# Reading a nanobody interface, swap by swap

The target is a DUF6678 family protein from an unclassified Janthinobacterium: MTASATHSLPQADAGGDDVKRKLRGHIARRNLAGGANDCKWNALLAFMRGQPDWAPSYRYGSVTGYVSRWDTEWDYHPPFPFLGVEWFDISLYSEEHVGMLLPKKIIDHGVWIVPELARIGFDFEVRDRVARIWGYLPRSYHDFPPAD

The starting binder is a nanobody: DVQLVESGGGLVQPGGSLRLSCAASGRIDDNYVMGWFRQAPGKAREFVVAIYGVGVTVDAVSLEGRFTISRDNAKNTVYLQINSLRPEDTAVYYCASLIVGRDRSEYDPEDMDYWGQGTLVTVSS

Folding the sequences together gives this model.
Amino acid sequence: MTASATHSLPQADAGGDDVKRKLRGHIARRNLAGGANDCKWNALLAFMRGQPDWAPSYRYGSVTGYVSRWDTEWDYHPPFPFLGVEWFDISLYSEEHVGMLLPKKIIDHGVWIVPELARIGFDFEVRDRVARIWGYLPRSYHDFPPAD
Amino acid sequence: DVQLVESGGGLVQPGGSLRLSCAASGRIDDNYVMGWFRQAPGKAREFVVAIYGVGVTVDAVSLEGRFTISRDNAKNTVYLQINSLRPEDTAVYYCASLIVGRDRSEYDPEDMDYWGQGTLVTVSS
């Protein structure tokens, strides 16, 4: 449920100074090097928000060690501020119901998502049905591909 | 709309501890921030502690670290652990959430999107 608001949709740097300061502390203590910036995250957000009726599932791992559940809401639920995103997973497949008593059709959305990730310039890798984008280096391979 | 329901309030002795719960009707980890506020009799509602969607926590400095927030995303529940209770901690404690981050203070009660009904904590003098 989204809030009743007339605001512009949040951008990758949305968030207050306190949360950003604490996230920078985690980054510094772990000696993480930047792999993605707000410009790239904003390009991803704009791309996904521009999809009319369907958006892929995503999840993320935070520089704090938190791993999110999967979500499909790209307007308000993304992990703002993106400064804190260590890795970001996009599920590349969906199922389409094609009729009663017929097998579901598997749709590979990677054919249009993966080229866009490359065009934006992300550091990413595809395993199984998931693309992992790295916000920071060294690359984390934690739960990749996802077990679930 | 998110519905928030606090529980766990009651009468406690000074120096004791208490754990409050806030059950949410939906996912709690997709809110920008969730937090606890309190309102003592005759006082304004004040910030206690918050947890952000990405897992960072912030607490009010004046409370000397006696208040700790945590969450269980599988149960859609946020917790407030209150330690070393004092009579001045007597208040109604409220759970609140802010869905969308803004470039201003996240601790102003007027900025919160949703509130629970509150749960009363009374510390005997």
């Amino acid at each position: 449920m989204t809030a009743s608001a007339t605001h512009s949709l949040p951008q990758a740097d949305a968030g207050g100074d306190d949360v950003k300061r604490k996230l920078r502390g985690h980054i510094a203590r772990r000696n993480l090097a930047g792999g993605a910036n707000d410009c790239k995250w904003n390009a991803l957000l704009a791309f996904m928000r521009g999809q009319p009726d369907w958006a892929p599932s995503y999840r993320y791992g935070s520089v704090t060690g938190y791993v999110s559940r999967w979500d499909t809401e790209w307007d308000y639920h993304p992990p703002f501020p993106f400064l804190g995103v260590e890795w970001f997973d996009i599920s590349l497949y969906s199922e389409e119901h094609v009729g009663m008593l017929l097998p579901k059709k598997i749709i590979d959305h990677g054919v249009w998502i993966v080229p866009e990730l490359a065009r934006i310039g992300f550091d990413f890798e595809v395993r199984d049905r998931v693309a992992r984008i790295w916000g920071y280096l060294p690359r984390s391979y934690h739960d990749f591909p996802p077990a679930d | 709309d998110v519905q928030l329901v606090e529980s766990g309030g009651g009468l406690v002795q000074p120096g004791g501890s208490l754990r409050l719960s806030c059950a949410a009707s939906g996912r709690i980890d997709d809110n920008y921030v969730m937090g606890w506020f309190r309102q003592a009799p005759g006082k304004a509602r004040e910030f206690v502690v918050a947890i952000y969607g990405v897992g960072v926590t912030v607490d009010a400095v004046s409370l000397e670290g006696r208040f700790t927030i945590s969450r269980d995303n599988a149960k859609n529940t946020v917790y407030l652990q209150i330690n070393s209770l004092r009579p001045e901690d007597t208040a109604v404690y409220y759970c609140a959430s802010l869905i969308v981050g803004r470039d201003r203070s996240e601790y102003d009660p007027e900025d919160m999107d949703y509130w629970g009904q509150g749960t009363l904590v009374t510390v005997s003098s």

Residues are numbered sequentially along each chain, without an antibody numbering scheme. All structures and changes in binding here are computed, and none has been checked by experiment.

The binder's CDR2 loop lies against the target's helical D18, V19, K22 and L23 and strand residues Y60 and S62. CDR1 and the framework meet a loop stretch that includes target Y66, R69, D71 and H77, while CDR3 reaches target D18.

Every swap is in the binder. The baseline is the best design so far, initially this one.

## Trial 1

Problem: Y107 in CDR3 hydrogen-bonds to target D18. How does the Y107N variant bind compared with the baseline?

Solution: It is predicted to bind more weakly. N107 makes no lasting contact, and binder D30 loses its hydrogen bond to target H77. Asparagine is probably too short to reach D18.

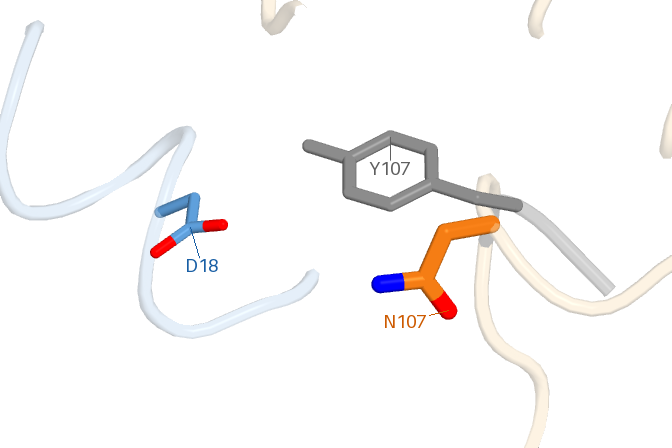
Y107N beside target D18, with the old side chain gray, the new one orange and the target's residues blue. Each close-up shows one of several predicted models, with close polar atoms joined by dashes; a bond that most other predictions lack is treated as absent in the text.

## Trial 2

Problem: V56 in CDR2 rests on target V19, K22 and L23, while D103 in CDR3 has no steady partner. Does V56W+D103M bind more or less avidly?

Solution: Far less avidly, in the model, with no reliable pose. Tryptophan may crowd the helix, though D103M could also contribute.

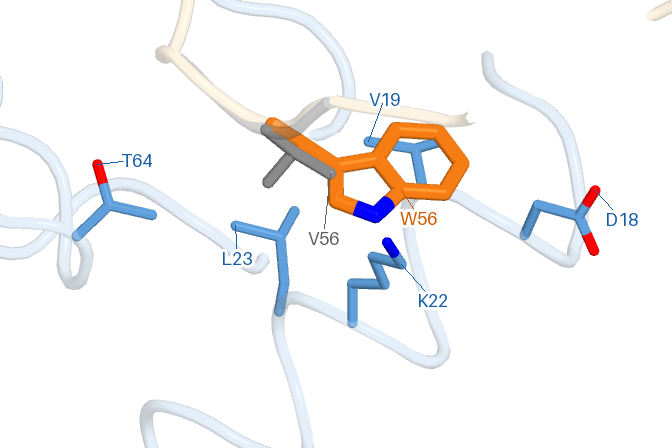
V56W, overlaid on the earlier pose, with target V19, K22 and L23.

## Trial 3

Problem: In CDR1, R27 lies against target D71 and the like-charged R69, and hydrogen-bonds to W70's backbone. I28 grazes R69. What does R27M+I28S do to affinity?

Solution: Predicted affinity drops sharply, and the binder's placement becomes uncertain. Arginine's polar contacts may outweigh the repulsion, or I28 may support the loop.

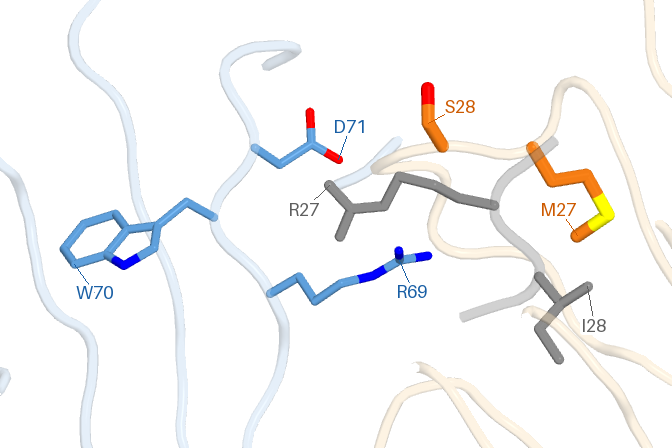
R27M+I28S near target R69, W70 and D71.

## Trial 4

Problem: G101 in CDR3 just brushes target A14. Is G101Y worse at binding?

Solution: Yes, it is computed to be much worse, with no convincing pose. The loop may need glycine's flexibility or small size.

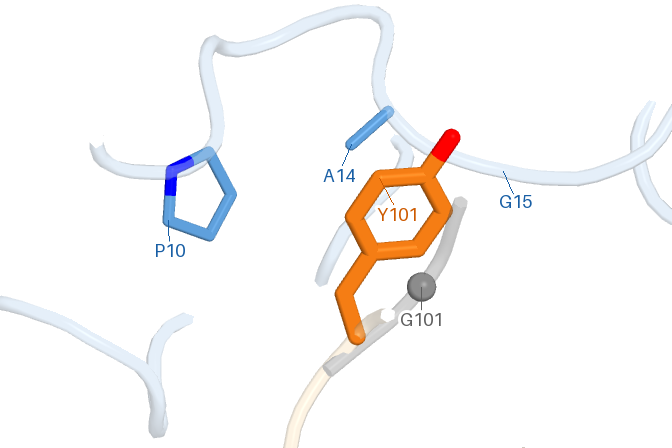
G101Y near target P10, A14 and G15.

## Trial 5

Problem: E106 in CDR3 lightly touches target G16. If built, would E106M beat the baseline?

Solution: Probably not; it is expected to fall short. The binder takes a different pose, with M106's backbone hydrogen-bonding to target D108. Glutamate may help favor the original arrangement.

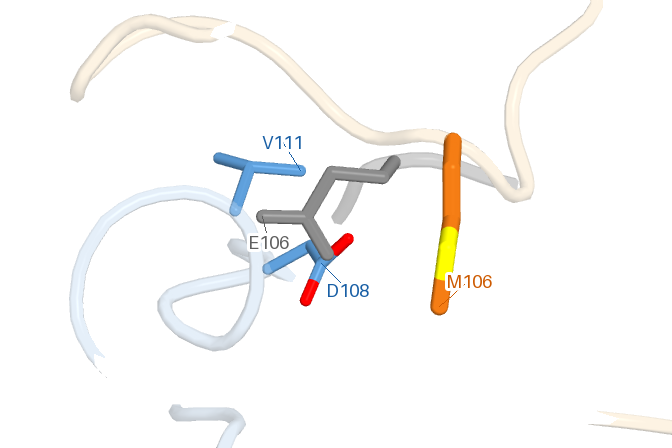
E106M near target D108 and V111, with the old binder laid onto the new pose.

## Trial 6

Problem: V58 in CDR2 sits against target D18. At a best estimate, does V58I strengthen, weaken or preserve binding?

Solution: It strengthens binding, by this prediction. I58 touches both D18 and K22, its extra carbon probably covering more of the helix. Binder Y32 gains contact with target F80, while binder N76 loses its hydrogen bond to target R69. V58I joins the baseline.

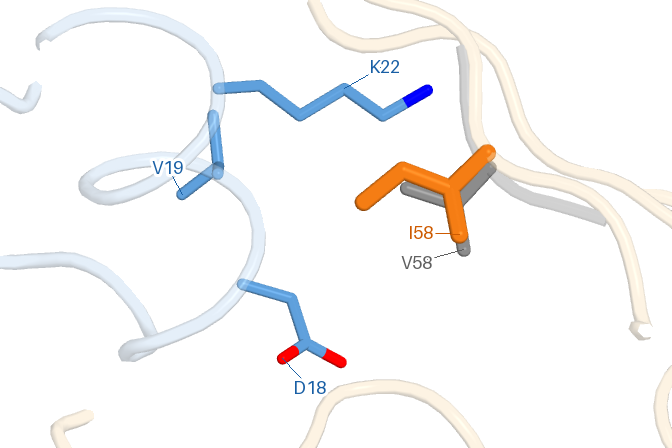
V58I with target D18, V19 and K22.

## Trial 7

Problem: E106 now hydrogen-bonds to the backbone of target G16. How does E106P bind by comparison?

Solution: Far more weakly, the model suggests, and no dependable pose emerges. Like methionine, proline lacks glutamate's polar end, and it may also distort the loop.

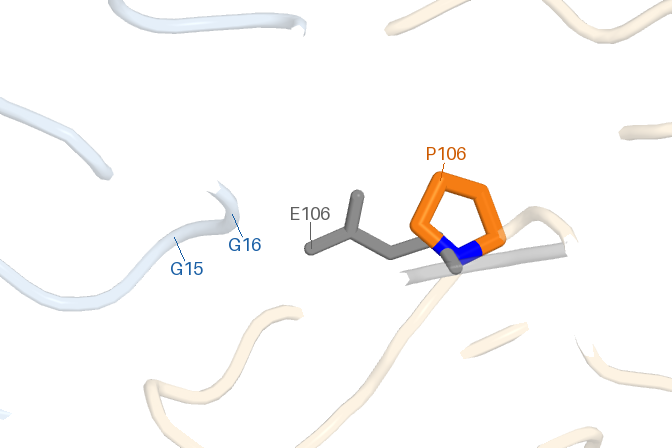
E106P, overlaid on the earlier pose, with target G15 and G16.

## Trial 8

Problem: In CDR1, D29 hydrogen-bonds to target Y66 and forms a salt bridge with R69, while N31 has no lasting contact. Is D29G+N31R more or less avid?

Solution: More avid, as modelled. G29 gives up those contacts, but R31 forms a salt bridge with target D71 and both touches and hydrogen-bonds to H77. Binder I58 gains target V19, binder V100 trades target Y76 for A14 and F80, and E106 loses its hydrogen bond. The new charge pair plausibly helps, though neither swap is tested alone. Both are carried forward.

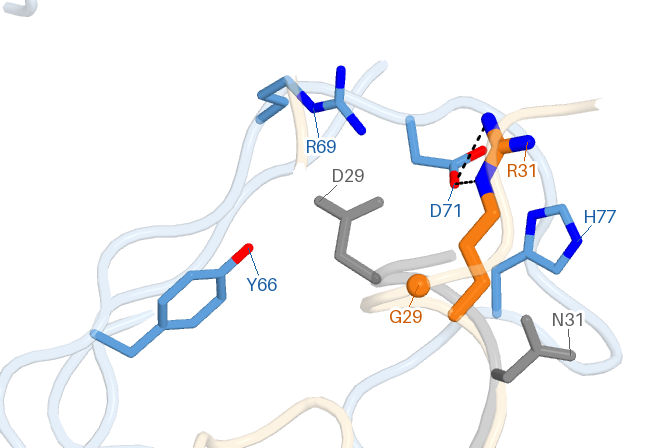
D29G+N31R with target Y66, R69, D71 and H77.

## Trial 9

Problem: T57 in CDR2 hydrogen-bonds through its backbone to target K22. How does T57S affect affinity?

Solution: Computed affinity falls steeply, leaving no trustworthy pose. Serine could make the same backbone bond, so the contacts do not explain this.

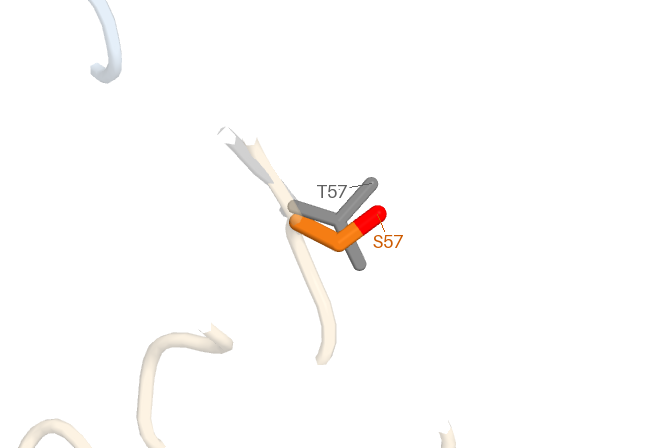
T57S, overlaid on the earlier pose, with no target residue close enough to draw.

## Trial 10

Problem: Y32 in CDR1 leans on target H77, and G101 still skims A14. Is Y32V+G101E a worse binder?

Solution: Yes, far worse by prediction, with its placement unresolved. Position 101 may again resist a side chain, but losing the ring at 32 could matter too.

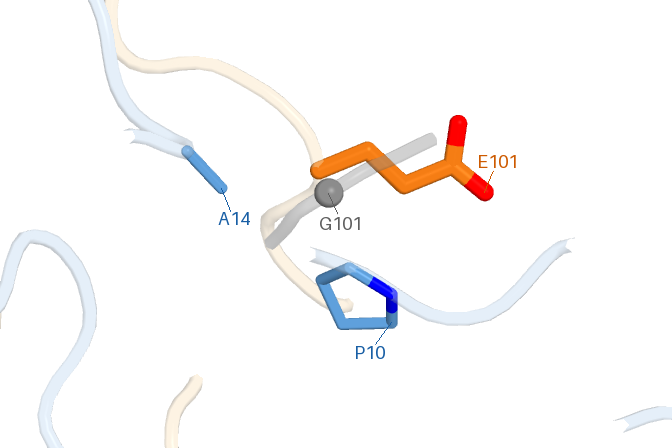
G101E, overlaid on the earlier pose, with target P10 and A14.

## Trial 11

Problem: R31 engages target D71 and H77. Y52 in CDR2 touches target V19 and P81 and hydrogen-bonds to G16's backbone. Would R31N+Y52F outdo the baseline?

Solution: Probably not; it is predicted to fall well short. N31 touches H77 and hydrogen-bonds to target P78's backbone, but the salt bridge is gone. F52 keeps only V19, and binder D30 replaces R27 against target R69. Losing the charge, the hydroxyl or both likely accounts for the drop.

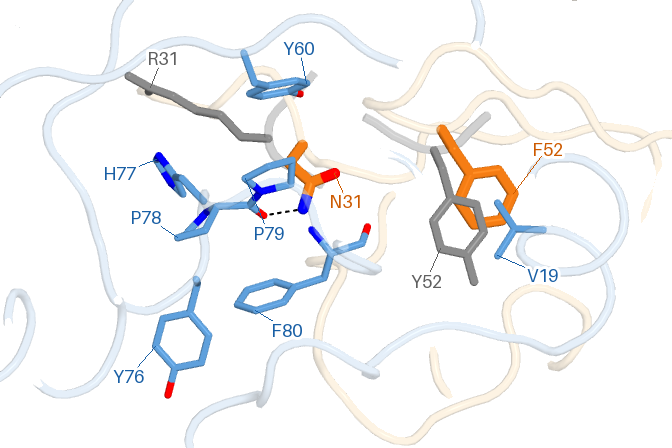
R31N+Y52F with target V19, H77 and P78.

## Trial 12

Problem: Y52 touches target G16, V19 and P81, and I58 covers D18, V19 and K22. Does Y52R+I58L strengthen, weaken or preserve binding?

Solution: It weakens binding greatly, by this estimate, and yields no credible pose. Arginine may fit poorly where the ring sat, or leucine's different branching may not suit the helix.

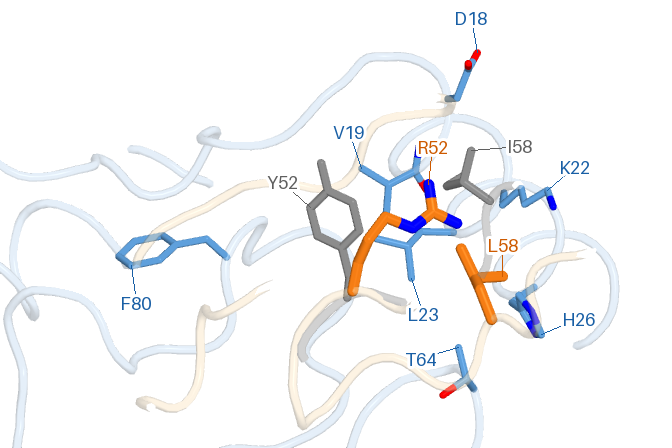
Y52R+I58L, overlaid on the earlier pose, with target D18, V19 and K22.

## Trial 13

Problem: R27 now forms a salt bridge with target D71 and hydrogen-bonds to the backbones of R69 and W70. V54 in CDR2 touches target L23 and P79, its backbone bonding to S62 and T64. How does R27K+V54W compare?

Solution: It is expected to bind much more weakly, and its pose is in doubt. Lysine offers fewer hydrogen-bond donors, and tryptophan may be too bulky.

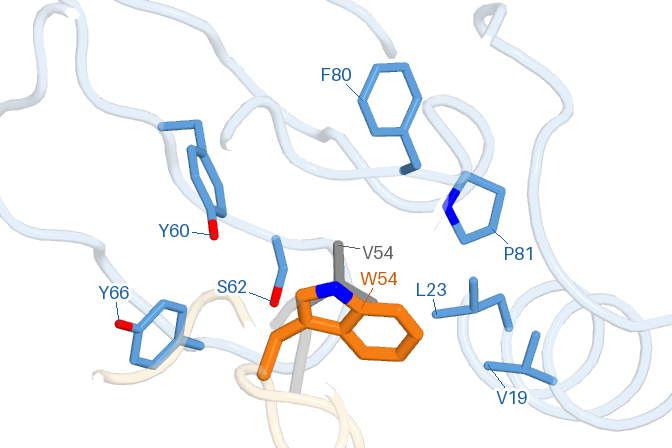
V54W among target L23, Y60, S62 and F80.

## Trial 14

Problem: R31 holds target D71 and H77, while I58 lies along D18, V19 and K22. Does R31Y+I58N bind more or less avidly?

Solution: Much less avidly, by calculation, without a settled pose. Tyrosine cannot form the salt bridge and asparagine makes a nonpolar contact polar, so either could be responsible.

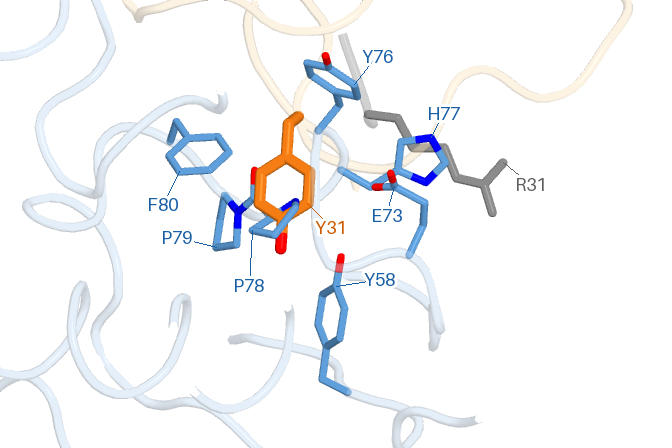
R31Y, overlaid on the earlier pose, with target Y76, H77 and P78.

## Trial 15

Problem: V54 rests on target L23 and P79, with backbone bonds to S62 and T64. R104 in CDR3 has no steady partner. What is the effect of V54I+R104F on affinity?

Solution: Predicted affinity increases. I54 nestles against target Y60, P79, G84 and V85 and keeps the S62 bond, though not the L23 or T64 contacts. F104 lies on target G15, while binder V100 leaves target A14. Added nonpolar packing at either position may explain the gain. Both swaps enter the baseline.

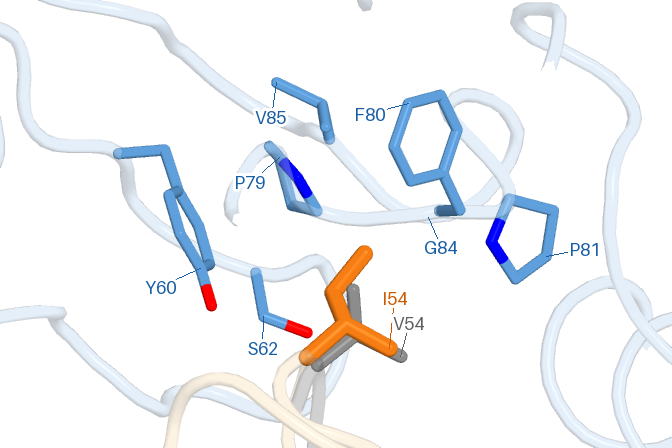
V54I with target Y60, S62, P79, G84 and V85.

## Trial 16

Problem: T57 bonds through its backbone to target K22, and I99 in CDR3 touches target Y76. Is T57V+I99L worse at binding?

Solution: Yes, it is modelled as far worse, although both contacts survive. Binder R31 gains contacts with target R69 and D71, but Y52 loses target G15, G16 and P81. With serine also faring poorly, CDR2 may need both threonine's methyl and its hydroxyl, though I99L clouds that inference.

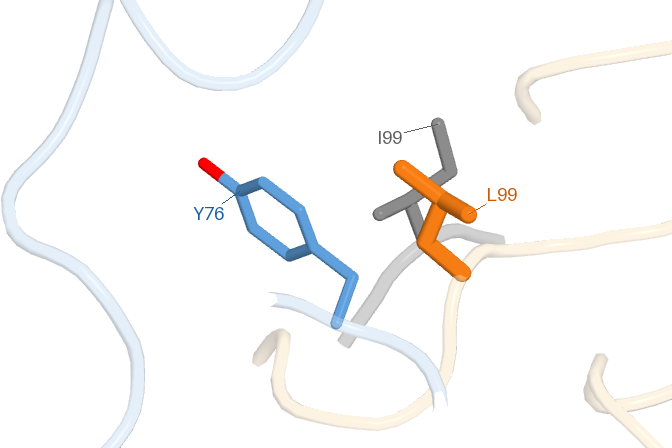
I99L beside target Y76.

## Trial 17

Problem: R27 contacts target R69 and W70, while Y52 touches G15, V19 and P81 and hydrogen-bonds to G16. Could R27L+Y52S beat the baseline?

Solution: Probably not; it is computed to fall far short, with no clear pose. Leucine cannot make arginine's side-chain hydrogen bonds, and serine lacks tyrosine's ring and reach; either loss may matter.

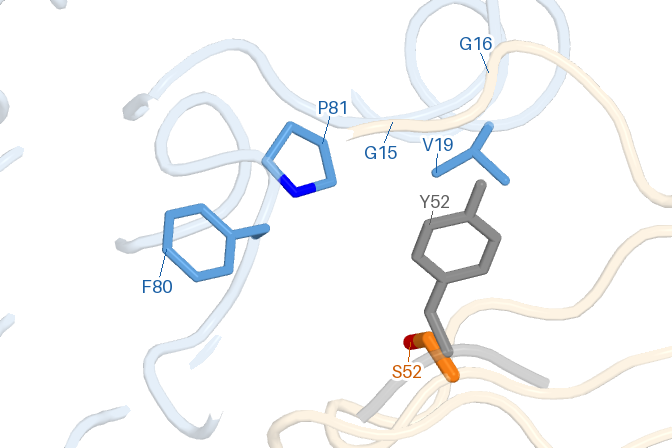
Y52S, overlaid on the earlier pose, with target G15, G16, V19 and P81.

## Trial 18

Problem: R31 pairs with target D71 and touches H77, while I54 sits among Y60, P79, G84 and V85. Does R31S+I54T strengthen, weaken or preserve binding?

Solution: It weakens binding severely, by this prediction, and the binder cannot be placed reliably. Likely causes are the lost charge, a smaller polar residue in a nonpolar pocket, or both.

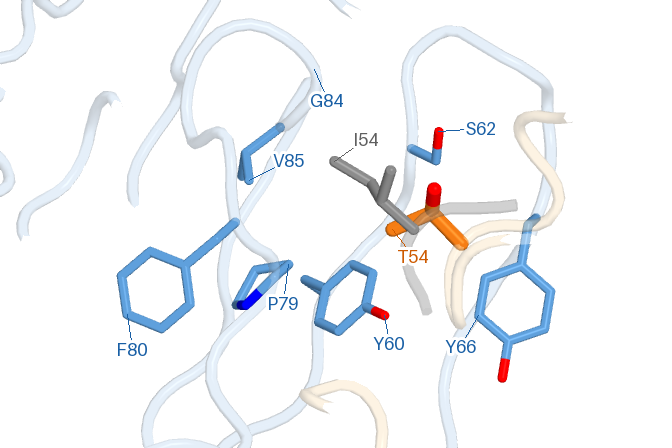
I54T, overlaid on the earlier pose, with target Y60, P79, G84 and V85.

## What the target wants

The best design comes from trial 15 and carries D29G+N31R+V54I+V58I+R104F: DVQLVESGGGLVQPGGSLRLSCAASGRIGDRYVMGWFRQAPGKAREFVVAIYGIGVTIDAVSLEGRFTISRDNAKNTVYLQINSLRPEDTAVYYCASLIVGRDFSEYDPEDMDYWGQGTLVTVSS

It is predicted to bind far better than the start, with a confidently modelled interface.

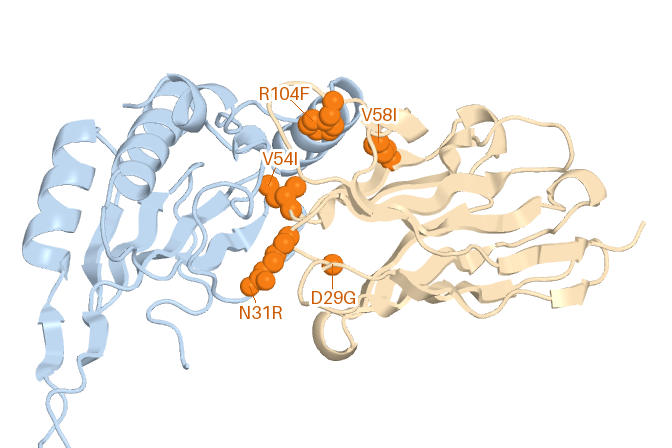
The final complex, with the target pale blue, the binder pale orange and side chains that differ from the start as orange spheres.

In CDR2, the predictions favor medium, branched nonpolar side chains: I54 in the target's Y60/P79/V85 pocket, and V56 and I58 along its helix. They also favor keeping T57, and Y52 with both its ring and its hydroxyl.

In CDR1, they favor arginine at 31, opposite target D71, and at 27, beside target W70. Binder D30 pairs with target R69, and framework R71 and N73 hold target Y66. In CDR3, they favor keeping G101, E106 and Y107, while I99, V100 and F104 supply nonpolar contacts.

The predictions argue against tryptophan at 54 or 56, polar residues at 54 or 58, and replacing either CDR1 arginine, although that evidence comes from paired swaps. Even a conservative swap like T57S, or one at a position with little contact like G101Y, can cost a great deal of predicted binding.